The starting design is a 94-residue minibinder that lays one strand along a strand of its target, the zinc uptake regulation protein, and rests a helix on the neighbouring surface. All structures and binding effects here are computed estimates that experiments would have to confirm.

Target: MTTAGPSPRARSTRQRAAVSAALDEIADFRSAQELHDLLKHRGDSVGLTTVYRTLQSLADAGEVDVLRTADGEAVYRRCSSGHHHHLVCRHCGATVEVEGPAVERWANAVAAEHGFSDIAHTLEIFGTCADCAKKD

Starting design: SLLMVFLLGDYVFEIELDIELRPNLRLPIRITLYIARSSEIPFDELRRRIRVRFRGDERDEIVRRILRSAESFMRELAREVAEFLERRRRRRRG

The predicted pose of the binder on its target:
Amino acid sequence: MTTAGPSPRARSTRQRAAVSAALDEIADFRSAQELHDLLKHRGDSVGLTTVYRTLQSLADAGEVDVLRTADGEAVYRRCSSGHHHHLVCRHCGATVEVEGPAVERWANAVAAEHGFSDIAHTLEIFGTCADCAKKD
Amino acid sequence: SLLMVFLLGDYVFEIELDIELRPNLRLPIRITLYIARSSEIPFDELRRRIRVRFRGDERDEIVRRILRSAESFMRELAREVAEFLERRRRRRRG
């Protein structure tokens, strides 16, 4: 059911802003379903398919990180700035910042060797925190 | 893509490197790294996990060249991560 309101472009912009704001509320990686549930709880009427497409669009624009879990599910998080990367507990989502420029050095070397002036890269790191390791 | 699973010190690393050559001269590079202590993995499982595997279509020669040269980088990345975690643990104790 569509109400008479802003143009389709304005509604698409509002939906993108809603998904982006939900990403800002979380610290850990979340699935599209989890983000959809958060949006529903906040009263936003954004369908799951729209959430998924918006997340893909944000990932294509370099605004979110995307990881594939062990069972193949995609999970999303707002991109961080700088040379800091996140180590995420596979089981509980606890997150630690990891420092290191090795990825940036390698990406720059690849660009120079093959003549690219613009290389985009992401690094996602998964592990098991000490608390989760003790439970198994 | 290139998947490497290997031992470094007391850790098992699983690193997946995804490279896609896009038409607009962009080269997105995605790296997913899993780390676990080797003592937490049964020996039979550890042996099954140590492998190198290409996944997807690596017929583009530029992508293949980048992937062939990536092993030393992936080992350097693993060393950087392991060293950071060990330093972080020691600073928290001291």
């Amino acid at each position: 059911m569509t109400t008479a309101g802003p143009s389709p472009r304005a509604r698409s912009t509002r939906q993108r802003a809603a998904v982006s704001a939900a990403l800002d509320e979380i610290a850990d990686f979340r699935s599209a379903q989890e983000l959809h549930d958060l949006l529903k709880h906040r009263g936003d009427s954004v369908g799951l398919t729209t959430v998924y497409r918006t997340l893909q669009s944000l990932a294509d624009a370099g605004e979110v990180d995307v990881l594939r879990t062990a069972d193949g599910e995609a999970v999303y998080r707002r991109c961080s700035s700088g040379h800091h990367h996140h180590l995420v507990c596979r089981h509980c989502g606890a997150t630690v910042e990891v420092e290191g420029p090795a990825v940036e050095r390698w990406a720059n070397a690849v660009a120079a060797e093959h003549g690219f002036s613009d290389i985009a890269h992401t690094l996602e790191i998964f592990g098991t925190c000490a608390d989760c390791a003790k439970k198994d | 893509s290139l998947l490497m699973v290997f031992l470094l010190g007391d850790y098992v690393f699983e690193i997946e490197l995804d490279i896609e050559l896009r038409p607009n001269l962009r080269l997105p590079i995605r790296i997913t790294l899993y780390i676990a202590r080797s003592s937490e993995i049964p020996f039979d499982e550890l042996r099954r996990r140590i492998r190198v595997r290409f996944r997807g279509d690596e017929r583009d020669e530029i992508v293949r060249r980048i992937l062939r040269s990536a092993e030393s980088f992936m080992r350097e990345l693993a060393r950087e991560v392991a060293e950071f975690l060990e330093r972080r643990r020691r600073r928290r104790r001291g």

In the binder's third strand, I29, I31, L33 and I35 form backbone hydrogen bonds along target A120, T122, E124 and F126. Its second helix sets I66, F73 and L77 against a hydrophobic surface around target V103, W106 and V110, and F84 against target V98. Binder L21 and L27 touch target F116.

The mutant I66T+E76Q is predicted to be a weaker binder than the starting design. Threonine keeps touching target W106 and V110 but swaps packing against H114 for a hydrogen bond. Further along the helix, neutral Q76 loses the salt bridge to target R105. Either the smaller hydrophobic surface or the missing charge could be responsible.

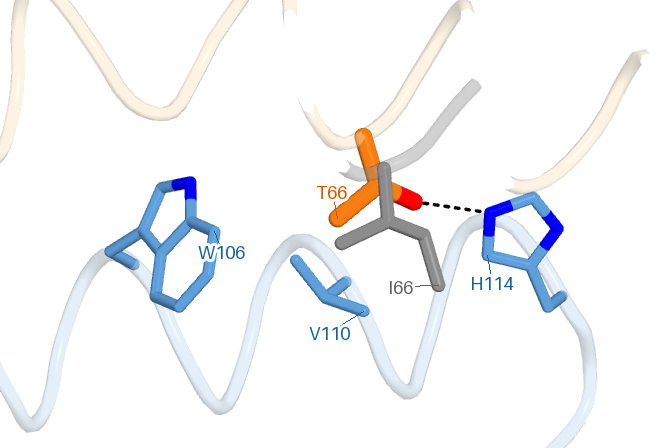
Binder edit I66T beside target W106, V110 and H114, with the old side chain gray, the new one orange and target residues blue. The close-ups each come from a single predicted structure, whose polar contacts are dashed; the discussion ignores those that don't recur across predictions.

With L17Y+L33H+F73I, the binder falls far short of the starting design in prediction. No reliable bound arrangement emerges, so only the old contacts offer clues: L17 touches target W106, L33 touches target I125, and F73 covers target A102, V103 and W106. Added polarity and the loss of the ring at 73 may disrupt this packing.

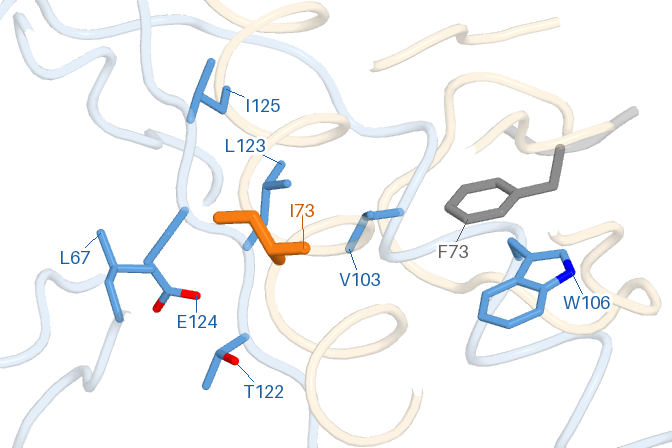
F73I, laid onto the earlier design's pose, near target V103, W106 and L123.

Consider I35V+D57R+R92A, which improves predicted binding. V35 keeps the backbone pairing with target F126 and adds a backbone hydrogen bond to target R90. Positions 57 and 92 have no steady target contact before or after, while binder V81 and F84 gain packing against target I125 and L87, respectively. No single edit can be credited, and all three are carried forward.

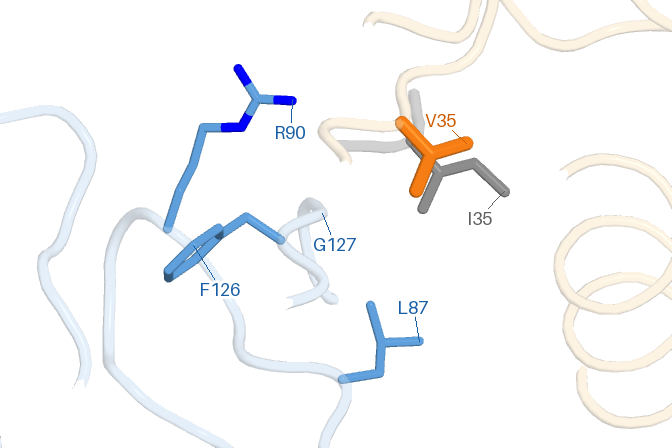
I35V with target L87, R90, F126 and G127.

The modelled interface of L21I+P28D is better than that of the best design so far. The edited strand positions reveal little: 21 still meets target F116, and 28 still only grazes target A120. Nearby, binder L27 gains a backbone bond to target A120 and binder I29 reaches target A107, suggesting a better-seated strand. Both edits are kept.

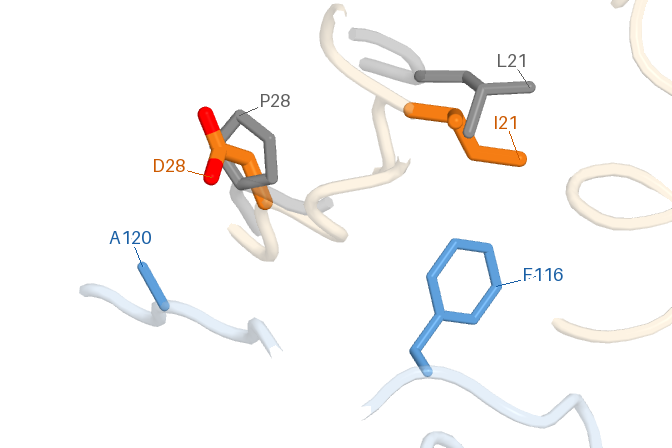
L21I+P28D with target F116 and A120.

As a variant of the best design so far, L27K+F84E is predicted to bind far more weakly. Lysine loses leucine's packing against target I119 and its backbone bond to target D118. Glutamate retains target V98 but lets go of V96 and E97. Both sites seem poorly served by a charge in place of a hydrophobic group.

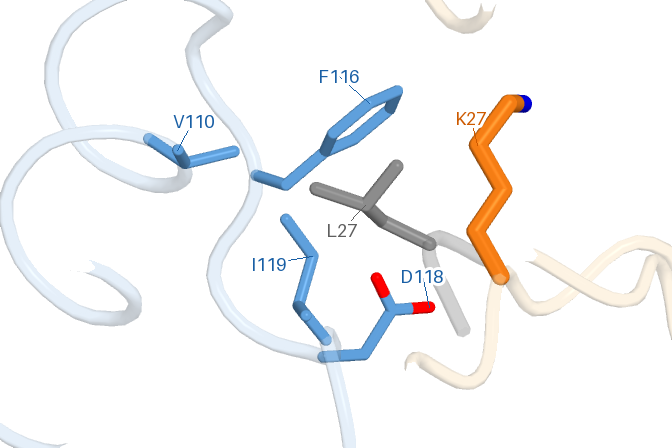
L27K with target V110, F116, D118 and I119.

When L27E+Y34W+F73L is modelled, it greatly underperforms the best design so far. The binder has no dependable placement. A carboxylate where L27 meets target F116 and I119 is a plausible cause, but the rings facing target F126 and W106 change as well.

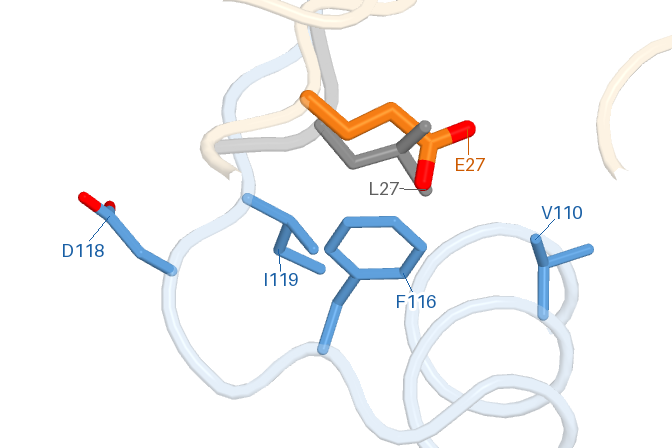
L27E, superimposed on the earlier design's pose, near target F116 and I119.

Take L27S+R30K+F73V, which sharply worsens predicted binding. Small, polar serine gives up target F116 and I119 and the backbone bond to D118. Position 30 stays marginal, and V73 keeps the ring's partners with less bulk. The lost contacts point toward position 27, although this mutant does not isolate it.

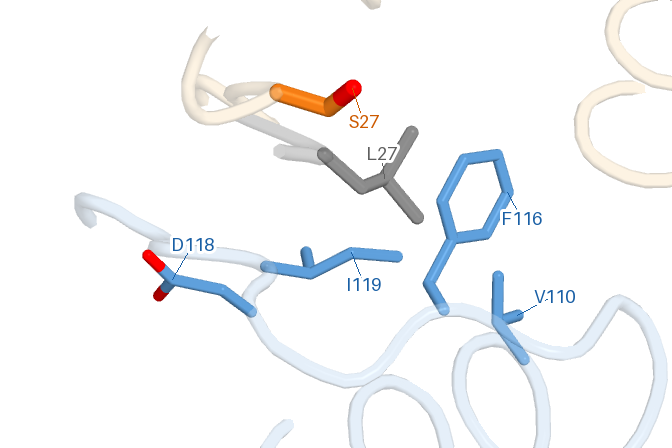
L27S with target V110, F116, D118 and I119.

For L27E+I29L+V35Y, the computed interface is far worse than that of the best design so far. No trustworthy complex is available to inspect. All three original residues pair with the target's strand, and I29 also lies against target W106, A107 and H121, so the new charge and shapes may unsettle the pairing.

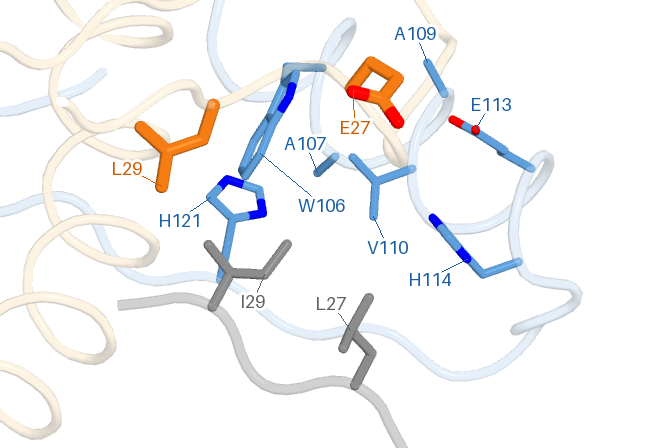
L27E+I29L, laid onto the earlier design's pose, near target W106, A107, V110 and H121.

The mutant I66F+E76D is expected to bind more weakly than the best design so far. Isoleucine touches target W106, V110 and H114, whereas the larger phenylalanine keeps only V110: more bulk need not mean more packing. Aspartate preserves the charge at 76 but loses the salt bridge to target R105, perhaps for lack of reach.

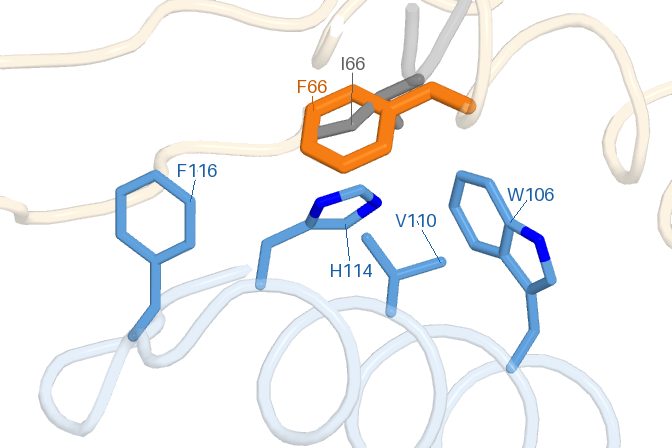
I66F with target W106, V110, H114 and F116.

With L25A+L77F+E80S, the modelled binder underperforms the best design so far. Loop residue A25 gains a backbone bond to target S117, and F77 trades target V103 for other neighbours, including H85 and I125. Serine loses E80's hydrogen bond to the backbone of target A102, and binder L17 and I66 leave target W106. These losses apparently outweigh the gains.

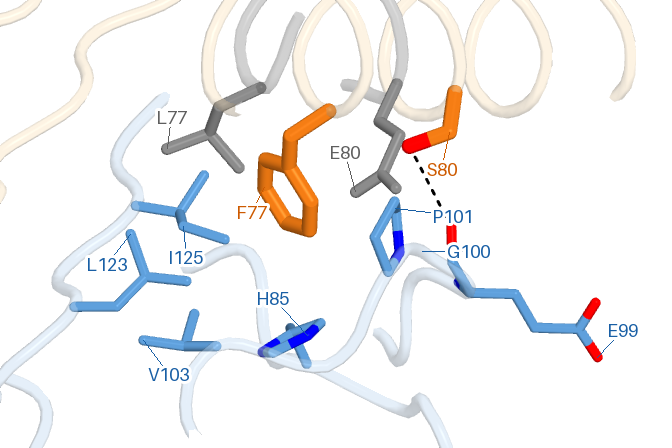
L77F+E80S with target H85, G100, P101, V103, L123 and I125.

Consider L33I+A70I+E80S, which greatly weakens predicted binding. The binder cannot be placed with confidence. Isoleucine branches closer to the backbone than leucine and may fit target I125 poorly, while extra bulk at 70 may crowd target W106. The glutamate that bonds to target A102 is also gone.

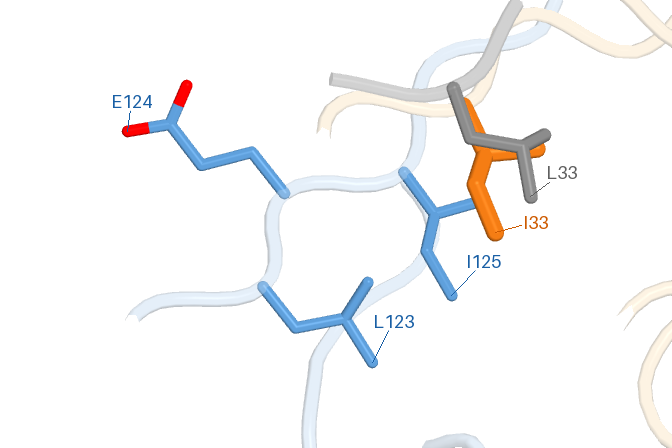
L33I, superimposed on the earlier design's pose, with target L123, E124 and I125.

The predicted interface of R26K+L33K+R88L is much poorer than that of the best design so far. Again, no convincing complex forms. The original residues touch target D118, I125 and V96, respectively, and putting lysine's charge beside hydrophobic I125 is the most obvious chemical suspect.

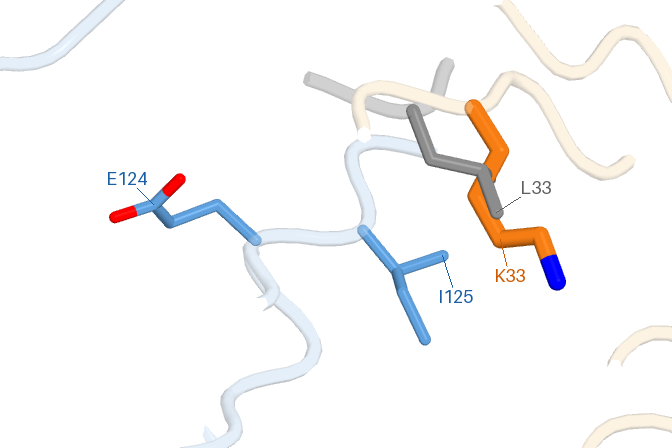
L33K, laid onto the earlier design's pose, with target E124 and I125.

Relative to the best design so far, L27V+E80D+V81F is predicted to be a far weaker binder. V27 keeps leucine's contacts, and F81 turns a glancing touch into packing against target L87, V98 and I125. Shorter D80 loses target G100 and the hydrogen bond to A102, and binder F84 leaves target E97. These losses may contribute, but the contacts do not fully explain so large a drop.

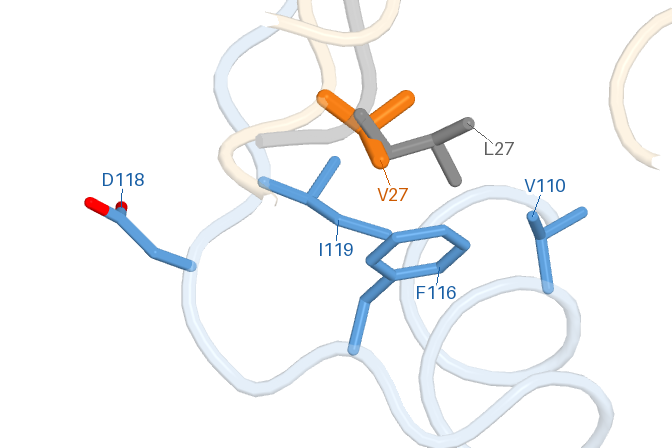
L27V with target V110, F116, D118 and I119.

When I31A+L77T is modelled, it falls far behind the best design so far. Both original side chains press against target V103 and L123, one from the strand and one from the helix. A31 keeps its backbone bonds but loses V103, and T77 merely brushes the patch. The shared hydrophobic core is probably underfilled.

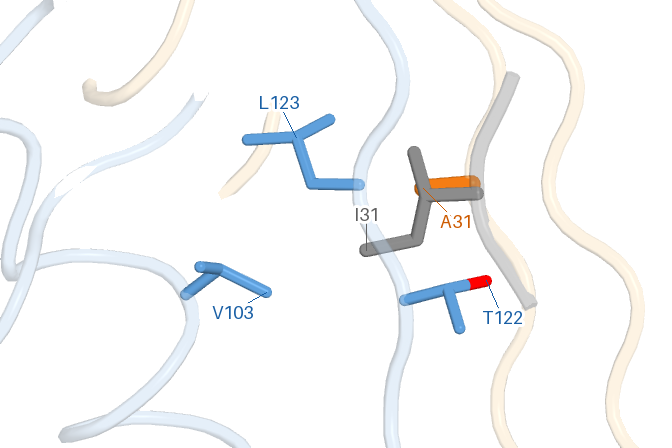
I31A with target V103, T122 and L123.

Take L25N+A36E+M74L, which strengthens predicted binding. Asparagine preserves the loop's packing against target F116 and adds hydrogen bonds to target G115 and S117. E36 forms a salt bridge with target R90 where alanine had no steady contact, and position 74 still has none. Polar links at both ends of the paired strand plausibly help, and all three edits are carried forward.

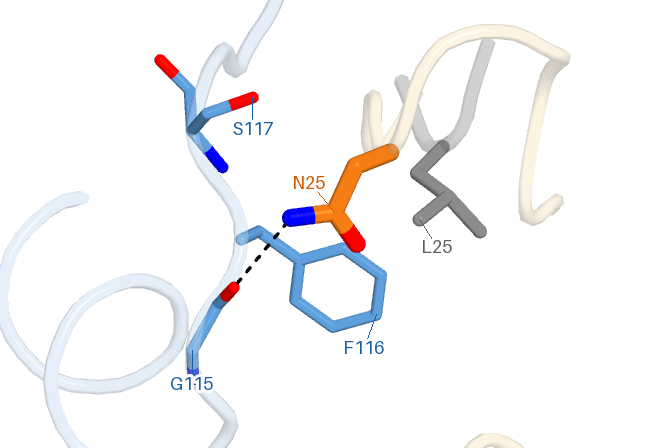
L25N with target G115, F116 and S117.

For V12L+E71I+F84L, the computed interface is worse than that of the updated best design so far. Positions 12 and 71 make no lasting target contact in either form. F84 spans target L87, V96, E97 and V98, whereas leucine reaches only V98, suggesting that the broad ring matters.

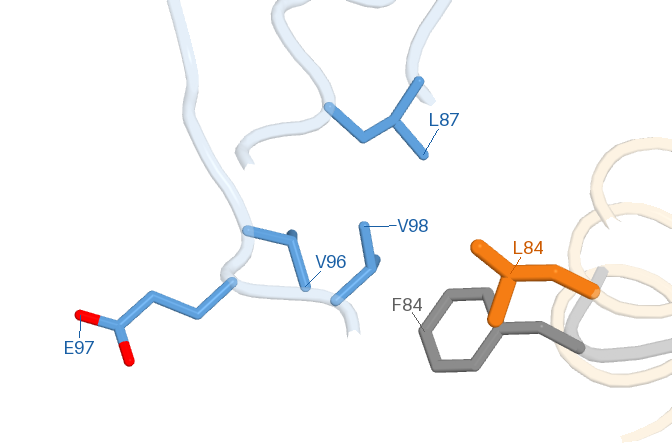
F84L with target L87, V96, E97 and V98.

The mutant Y34D+F84L is expected to bind more weakly than the best design so far. L84 again retains only target V98. D34 replaces tyrosine's packing against target R90 and F126 with a salt bridge to R90, while binder E36 loses its own. The new charge pair thus seems only to displace an existing one.

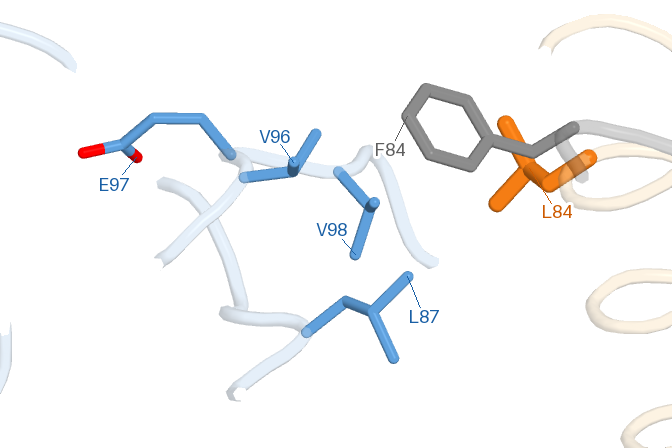
F84L in this mutant, beside target L87, V96, E97 and V98.

With I50L+I62T+E83D, the modelled binder performs about like the best design so far, which stays in place. Threonine preserves isoleucine's contacts with target H114 and F116, perhaps because it branches similarly. Positions 50 and 83 have no steady target contacts before or after.

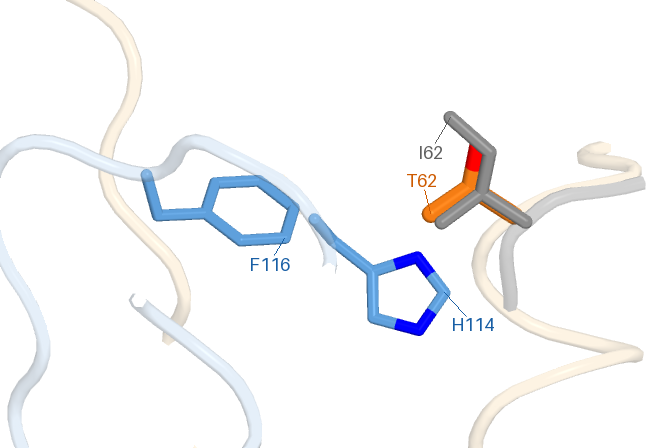
I62T with target H114 and F116.

Consider N25Y+L33Y+I66Y, which severely worsens predicted binding. No reliable binding geometry is found. Bulky tyrosines may be hard to accommodate where N25 bonds to target G115 and S117, L33 meets target I125, and I66 fits against target W106, V110 and H114.

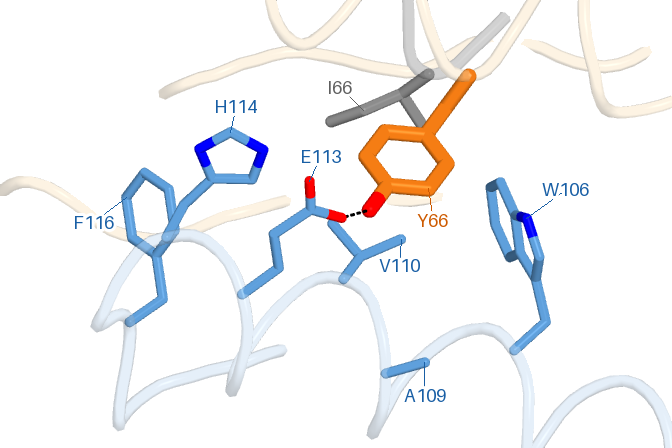
I66Y, laid onto the earlier design's pose, near target W106, V110 and H114.

The best design overall carries L21I+L25N+P28D+I35V+A36E+D57R+M74L+R92A. It has a confidently modelled interface and is predicted to bind far better than the starting design.

Final design: SLLMVFLLGDYVFEIELDIEIRPNNRLDIRITLYVERSSEIPFDELRRRIRVRFRGRERDEIVRRILRSAESFLRELAREVAEFLERRRRRARG

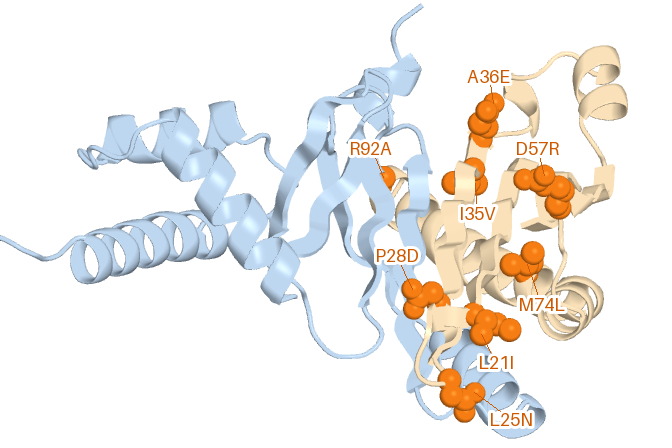
The final complex, with the target pale blue, the binder pale orange and side chains that differ from the start as orange spheres.

For this target, the predictions favor a binder strand paired along target D118 to F126, with aliphatic side chains at binder L27, I29, I31 and L33. On the binder's helix, they favor hydrophobic I66, F73 and L77 over target V103, W106 and V110, a glutamate at 80 that reaches the backbone of target A102, and an aromatic ring at 84 over target L87 and V96 to V98. At the edges, the preferred design offers hydrogen bonds from N25 to target G115 and S117, and both the ring of Y34 and the charge of E36 to target R90.

Because the edits come in groups, warnings about single positions remain inferences. The predictions disfavor mutants that put polar or charged residues at binder positions 27 or 33, aromatic bulk at 66, or smaller side chains at 31, 73, 77, 80 or 84. Even conservative swaps at 27 and 33 occur in mutants predicted to be far weaker, so leucine is the best-supported choice at both.